Designing a minibinder against an archaeal cytidylate kinase

The target is cytidylate kinase from a Thermoprotei archaeon, an enzyme that phosphorylates cytidine monophosphate. Its binding site is largely helical and mixes hydrophobic side chains with charged ones.

Target sequence: MPVNKPVIVLAGQLGAGCTETAEKLAKKLGVSVVNSQLVIREIVAQERISFDELERKARSGELDLEDVVKSVVLDHIAERNVVIEGRVAFLVLDNPNIDIKVFLWAPENFRAQRIAKRRNISIEEALKAVRYSDEERKNLVYRLYRKDWIDADLYDAVINTSKWTFDEVAHIVEEIYKTRVK

Starting binder, 92 residues: KRKKRREKRRERLEELKEEARAIIKRYGNRDGAHEFMFNLKDLLEEVEELVEEIDEDEVDEEEFEEMYEELEDPVAAFLFDVLMFDKYAKKR

The binder meets the site mainly through helix 3, with further contacts from helices 1 and 2. Nothing here comes from experiment: all structures and binding effects are computational predictions. Each trial changes residues of the current lead, the best binder so far.

1. What do Asp73Gln and Leu83Met do together? Both sit in helix 3. Asp73 touches target Gln37 and forms a salt bridge with Arg41, while Leu83 rests against target Glu55, Ala58, Arg59 and Leu65. Result: Predicted binding is greatly reduced, and the starting design stays. No reliable binding arrangement emerges. Either longer side chain might fit poorly, but their effects cannot be separated.

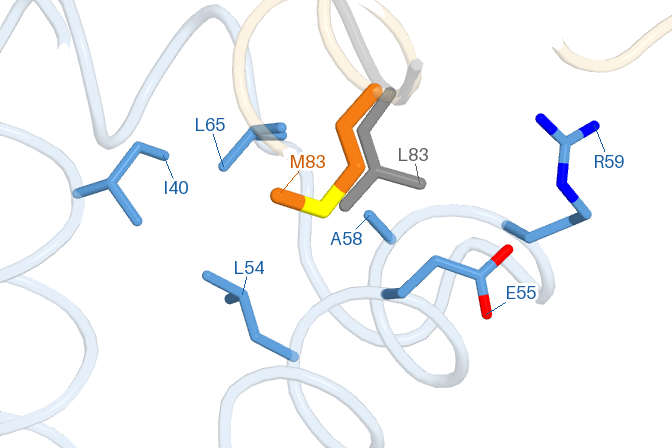
Leu83Met near target Glu55, Ala58, Arg59 and Leu65, with the old side chain gray, the new one orange and target residues blue. Here and below, any dashes link polar atoms that lie close in one sampled model; some don't hold up in repeat predictions, and the text doesn't count them.

2. How does the binder respond to Glu72Gln and Leu79Met? In helix 3, Glu72 lies against target Arg41 and Phe51, and Leu79 against Phe51 and Glu55. Result: The pair is expected to enhance affinity, and both changes enter the current lead. Gln72 keeps the same partners, Met79 retains only Phe51, and binder Leu83 gains target Leu54. A neutral amide and a flexible methionine may settle better around the aromatic ring, though neither can be credited alone.

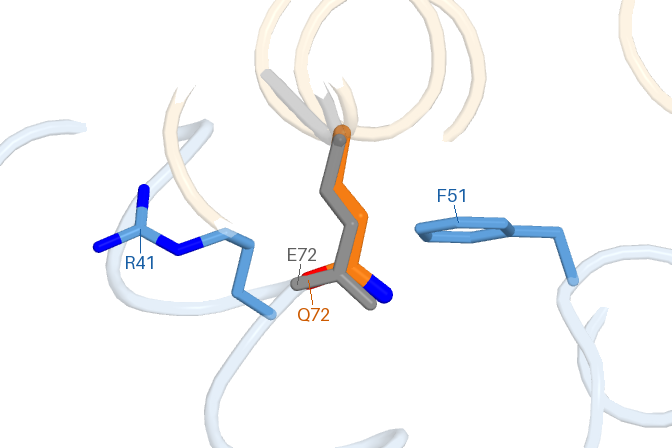
Glu72Gln beside target Arg41 and Phe51.

3. What follows from Met79Tyr and Asp81Leu? On helix 3, Met79 contacts target Phe51, and Asp81 forms a salt bridge with target Arg87. Result: The predicted effect is strongly negative, and the model cannot place the binder with confidence. Tyrosine may crowd Phe51, or leucine may be ill suited to a charged neighbor.

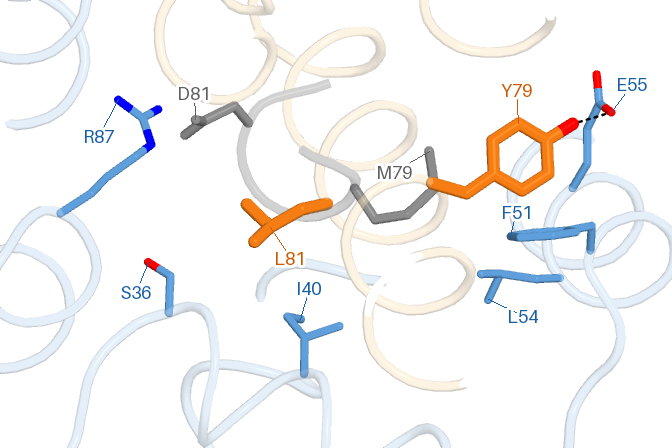
Met79Tyr and Asp81Leu, with target Phe51, Glu55 and Arg87.

4. What about Glu69Tyr with Leu83Val, both in helix 3? Glu69 touches target Arg41, and Leu83 nestles among target Leu54, Glu55, Ala58, Arg59 and Leu65. Result: This design is far inferior by the score. Tyr69 still meets Arg41, but Val83 no longer reaches Leu54 or Arg59. The shorter side chain probably underfills this patch, although losing the acid at 69 may also matter.

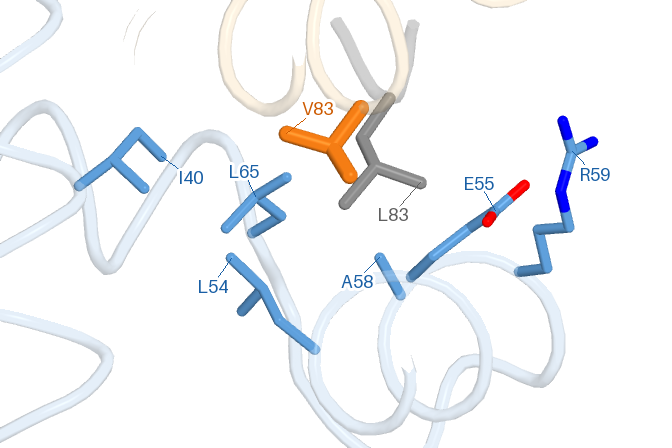
Leu83Val among target Leu54, Glu55, Ala58, Arg59 and Leu65.

5. What is the effect of Glu35Arg and Phe85Gln? Glu35, in helix 2, makes a salt bridge with target Arg119. Phe85, in helix 3, lies against target Arg87, Glu136 and Leu140. Result: Predicted binding is essentially unchanged, so the current lead stays. Arg35 only grazes the target, and binder Asp81 loses its bridge to Arg87. Gln85 gives up Leu140 but hydrogen-bonds to Arg87 and, through backbone, to target Tyr132. The new polar contacts may offset the losses.

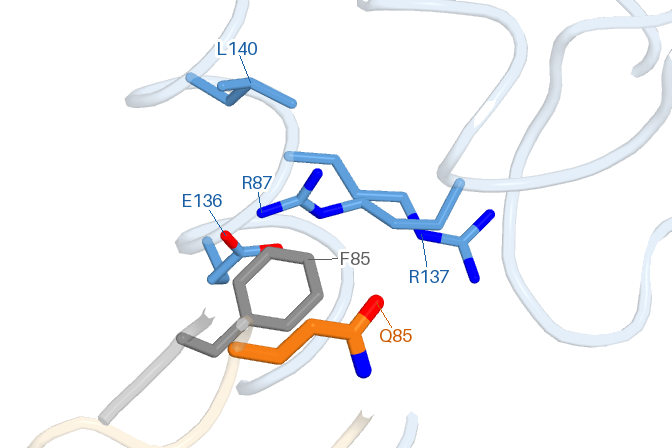
Phe85Gln near target Arg87, Glu136 and Leu140.

6. How do Ala20Gly and Arg26Val play out in helix 1? Ala20 has no persistent target contact, while Arg26 forms salt bridges with target Asp52 and Glu55. Result: These changes are expected to reduce affinity sharply. Neither new residue holds a contact with the target. Leaving the acidic patch without its arginine is a plausible cost, and glycine may also loosen the helix.

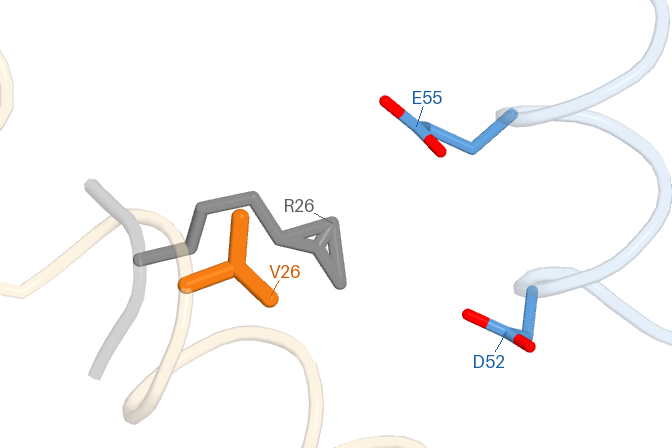
Arg26Val opposite target Asp52 and Glu55.

7. What happens with Ala76Val and Met84Val in helix 3? Ala76 sits against target Gln37, Ile40 and Phe51, and Met84 reaches target Leu65, Glu66 and Leu91. Result: Predicted binding is much reduced, with no dependable placement of the binder. Valine may be too bulky at 76 or too short at 84, and its branching near the backbone is generally unfavorable in helices.

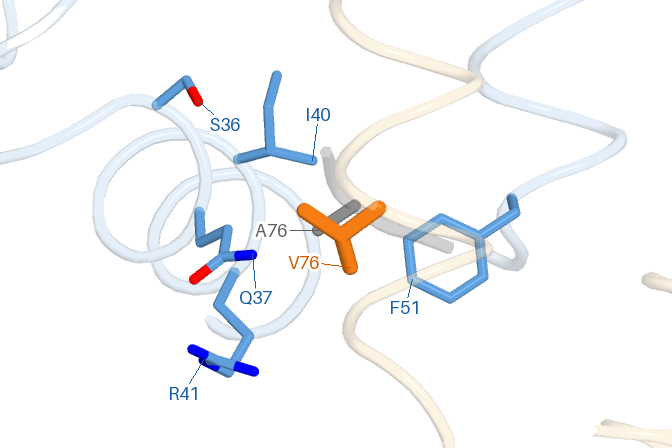
Ala76Val among target Gln37, Ile40 and Phe51.

8. What comes of Ala76Glu and Met79Val? These helix 3 residues share target Phe51, and Ala76 also touches Gln37 and Ile40. Result: The predicted effect is negative and large. The binder shifts, Glu76 keeps only Phe51, and Val79 touches Phe51 and Glu55. Binder Glu19 also loses its hold on Phe51. A long, charged side chain probably cannot occupy alanine's space, though valine may contribute.

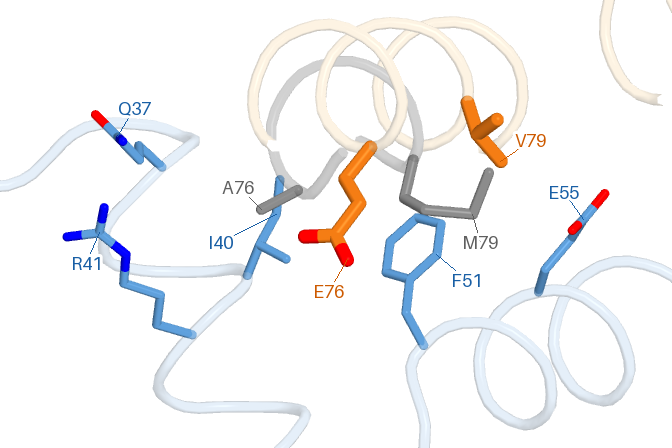
Ala76Glu and Met79Val, with target Gln37, Ile40, Phe51 and Glu55.

9. How does the design fare with Tyr27Phe and Gln72Phe? Tyr27, in helix 1, touches target Glu55 and hydrogen-bonds to it and Arg59. Gln72, in helix 3, contacts target Arg41 and Phe51. Result: By the score, the variant is far inferior. Phe72 keeps the same neighbors, while Phe27 still touches Glu55 but makes neither hydrogen bond. The missing hydroxyl is a likely cause, although a ring at 72 could also be costly.

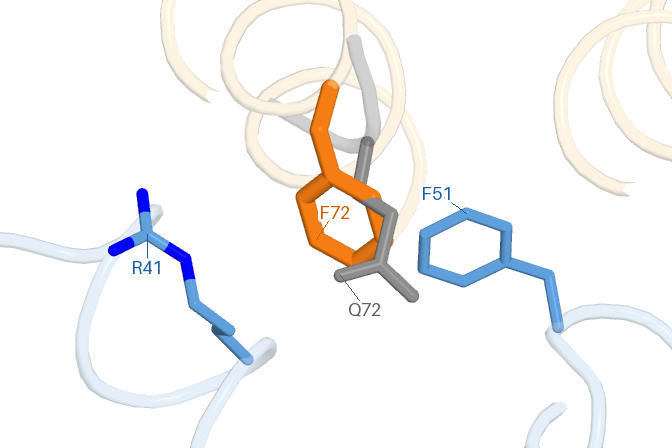
Gln72Phe beside target Arg41 and Phe51.

10. What do Glu19Ile and Gly32Gln bring? Glu19, in helix 1, rests on target Phe51 and hydrogen-bonds to its backbone and to Ser50. Gly32, in a loop, has no lasting target contact. Result: A large reduction in affinity is expected. Ile19 touches Phe51 without hydrogen bonding, and Gln32 reaches target Tyr132. Isoleucine may suit this partly polar spot poorly, or the loop may need glycine's flexibility.

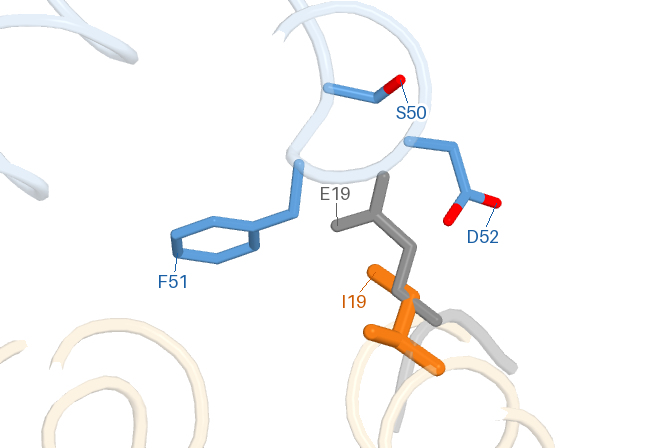
Glu19Ile near target Ser50, Phe51 and Asp52.

11. What if Leu16Asp accompanies Met84Ile? Leu16, in helix 1, just brushes target Phe51. Met84, in helix 3, contacts target Leu65, Glu66 and Leu91. Result: Predicted binding is severely reduced, and the binder's position becomes uncertain. As with valine, a branched residue at 84 may lack methionine's reach, but aspartate at 16 could also disturb the binder's fold.

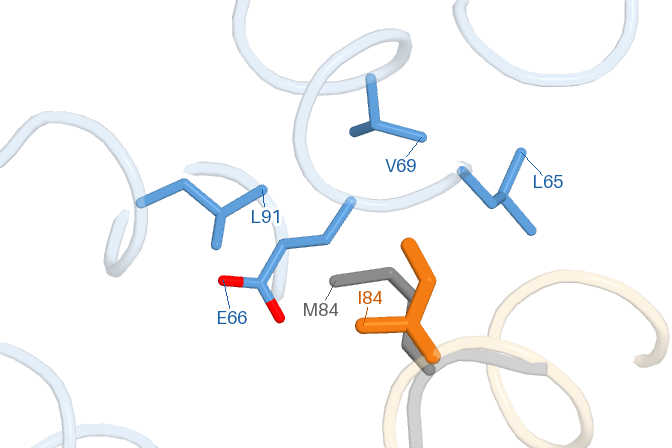
Met84Ile near target Leu65, Glu66 and Leu91.

12. Where do Tyr27Gln and Phe80His lead? Tyr27, on helix 1, hydrogen-bonds to target Glu55 and Arg59. Phe80, on helix 3, sits among target Ser36, Ile40, Val69, Arg87 and Val88. Result: The predicted effect is heavily negative, and no convincing complex emerges. Histidine is probably too polar for this largely hydrophobic pocket, and glutamine may fall short of tyrosine's partners.

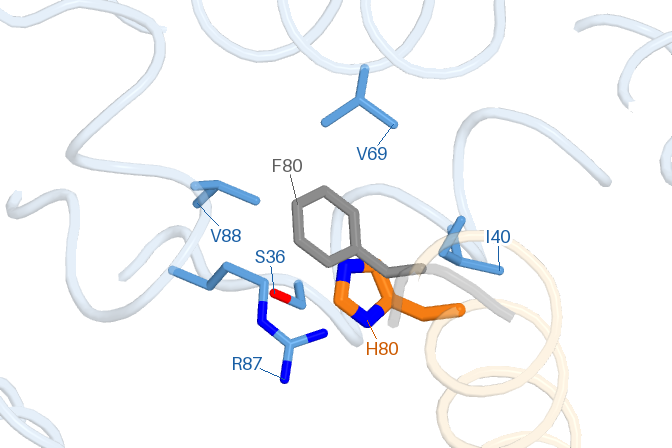
Phe80His among target Ser36, Ile40, Val69, Arg87 and Val88.

13. How do Ala76Lys and Met79Ile affect helix 3? Ala76 lies against target Gln37, Ile40 and Phe51, and Met79 against Phe51. Result: The pair is expected to reduce affinity greatly. The binder moves, leaving Lys76 with only Phe51, while Ile79 touches Phe51 and Glu55. Both charges at 76 now accompany a similar displacement, which suggests a size limit, although each comes with a branched residue at 79.

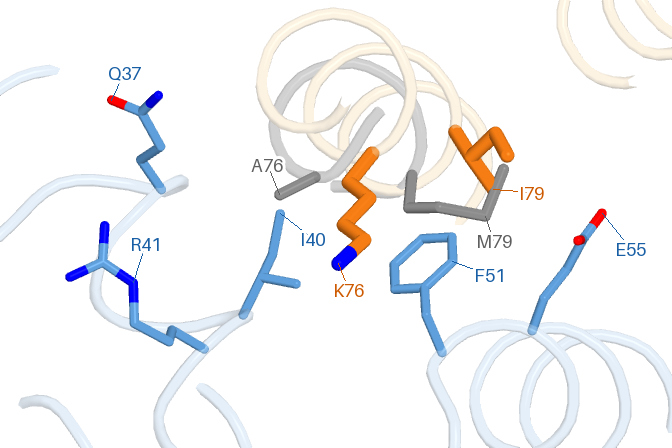
Ala76Lys and Met79Ile, with target Gln37, Ile40, Phe51 and Glu55.

14. What is the outcome of Glu19Arg and Glu69Ser? Glu19, in helix 1, contacts target Ser50 and Phe51, and Glu69, in helix 3, touches target Arg41. Result: The design is inferior by a wide margin in the score. Arg19 leaves Phe51 for salt bridges with target Asp52 and Glu55, binder Arg26 loses Asp52, and Ser69 scarcely reaches Arg41. The new bridges may simply compete with Arg26 while sacrificing contact with Phe51.

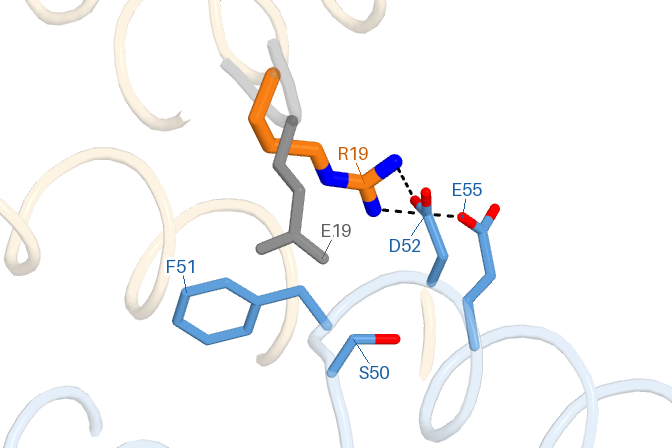
Glu19Arg near target Ser50, Phe51, Asp52 and Glu55.

15. What happens when Glu19Gln joins Asp73Asn? In helix 1, Glu19 touches target Phe51 and hydrogen-bonds to its backbone and Ser50. In helix 3, Asp73 touches target Gln37 and pairs with Arg41. Result: Predicted binding is improved, and the current lead takes both changes. Gln19 stays on Phe51 without those hydrogen bonds, while Asn73 keeps Gln37 and hydrogen-bonds to Arg41. Binder His34 gains target Ile121, although Arg26 loses Asp52, Glu69 loses Arg41 and Phe80 loses Val69. The contacts do not clearly explain the gain; amides may preserve the fit while burying less charge.

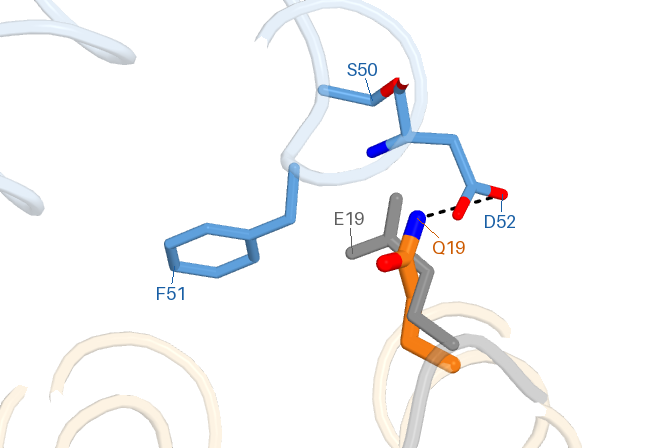
Glu19Gln beside target Ser50, Phe51 and Asp52.

16. What do Leu16Tyr and Asp81Trp produce? Leu16, in helix 1, grazes target Phe51, and Asp81, in helix 3, forms a salt bridge with target Arg87. Result: The predicted effect is very negative. Tyr16 remains marginal to the interface, while Trp81 trades the bridge for a hydrogen bond to target Glu136. Since the bridge also disappears in trial 5 with little net effect, added bulk at either position may matter more.

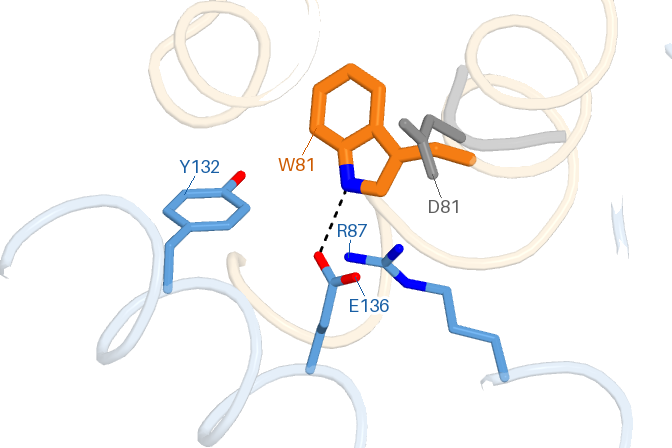
Asp81Trp near target Arg87, Tyr132 and Glu136.

17. How do Ala22Ile and Phe36Tyr compare with the current lead? Neither Ala22, in helix 1, nor Phe36, in helix 2, regularly touches the target. Result: Predicted binding is reduced. Ile22 just skims target Asp52, and Tyr36 stays away from the target. The contacts offer no clear explanation, so the cost may lie within the binder's own fold.

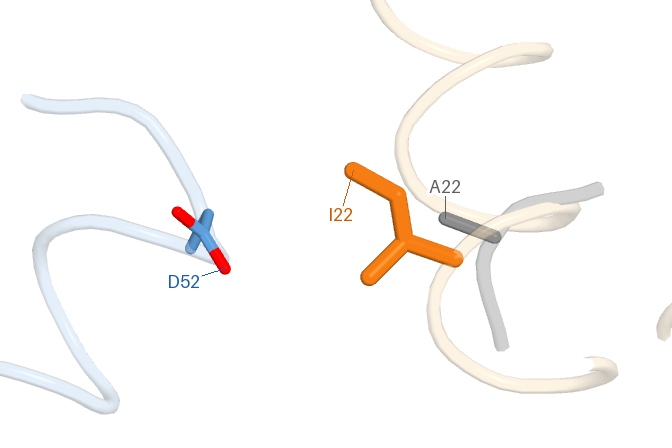
Ala22Ile near target Asp52.

The best design is that of trial 15, carrying Glu19Gln, Glu72Gln, Asp73Asn and Leu79Met. It is far superior to the start by the score, and its interface is confidently predicted.

Final sequence: KRKKRREKRRERLEELKEQARAIIKRYGNRDGAHEFMFNLKDLLEEVEELVEEIDEDEVDEEEFEEMYEELQNPVAAFMFDVLMFDKYAKKR

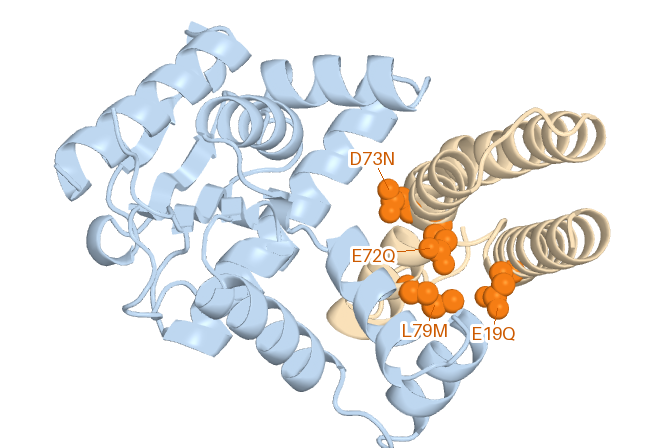
The final complex, with the target pale blue, the binder pale orange and side chains that differ from the start as orange spheres.

What does this target want? Every trial pairs its changes, so preferences at single positions are inferences. The predictions favor a closely fitted hydrophobic face on binder helix 3: a small Ala76 against target Gln37, Ile40 and Phe51, a flexible Met79 on Phe51, an aromatic Phe80 by Ile40 and Val88, Leu83 reaching Leu54 and Leu65, and a long Met84 beside Leu65 and Glu66.

Around that face, they favor neutral amides at binder positions 19, 72 and 73, near target Phe51 and Arg41. Binder Arg26 and Tyr27 supply a positive charge and a hydroxyl for target Glu55, and Asp81 offers a small acid to target Arg87. Binder positions 35 and 85 appear more tolerant, at least when changed together.

The predictions argue against enlarging position 76, placing valine or isoleucine at 79 or 84, shortening 83, making 80 polar, removing the hydroxyl at 27 or putting bulky hydrophobic groups at 81. Even residues away from the target deserve care, since they may support the binder's shape.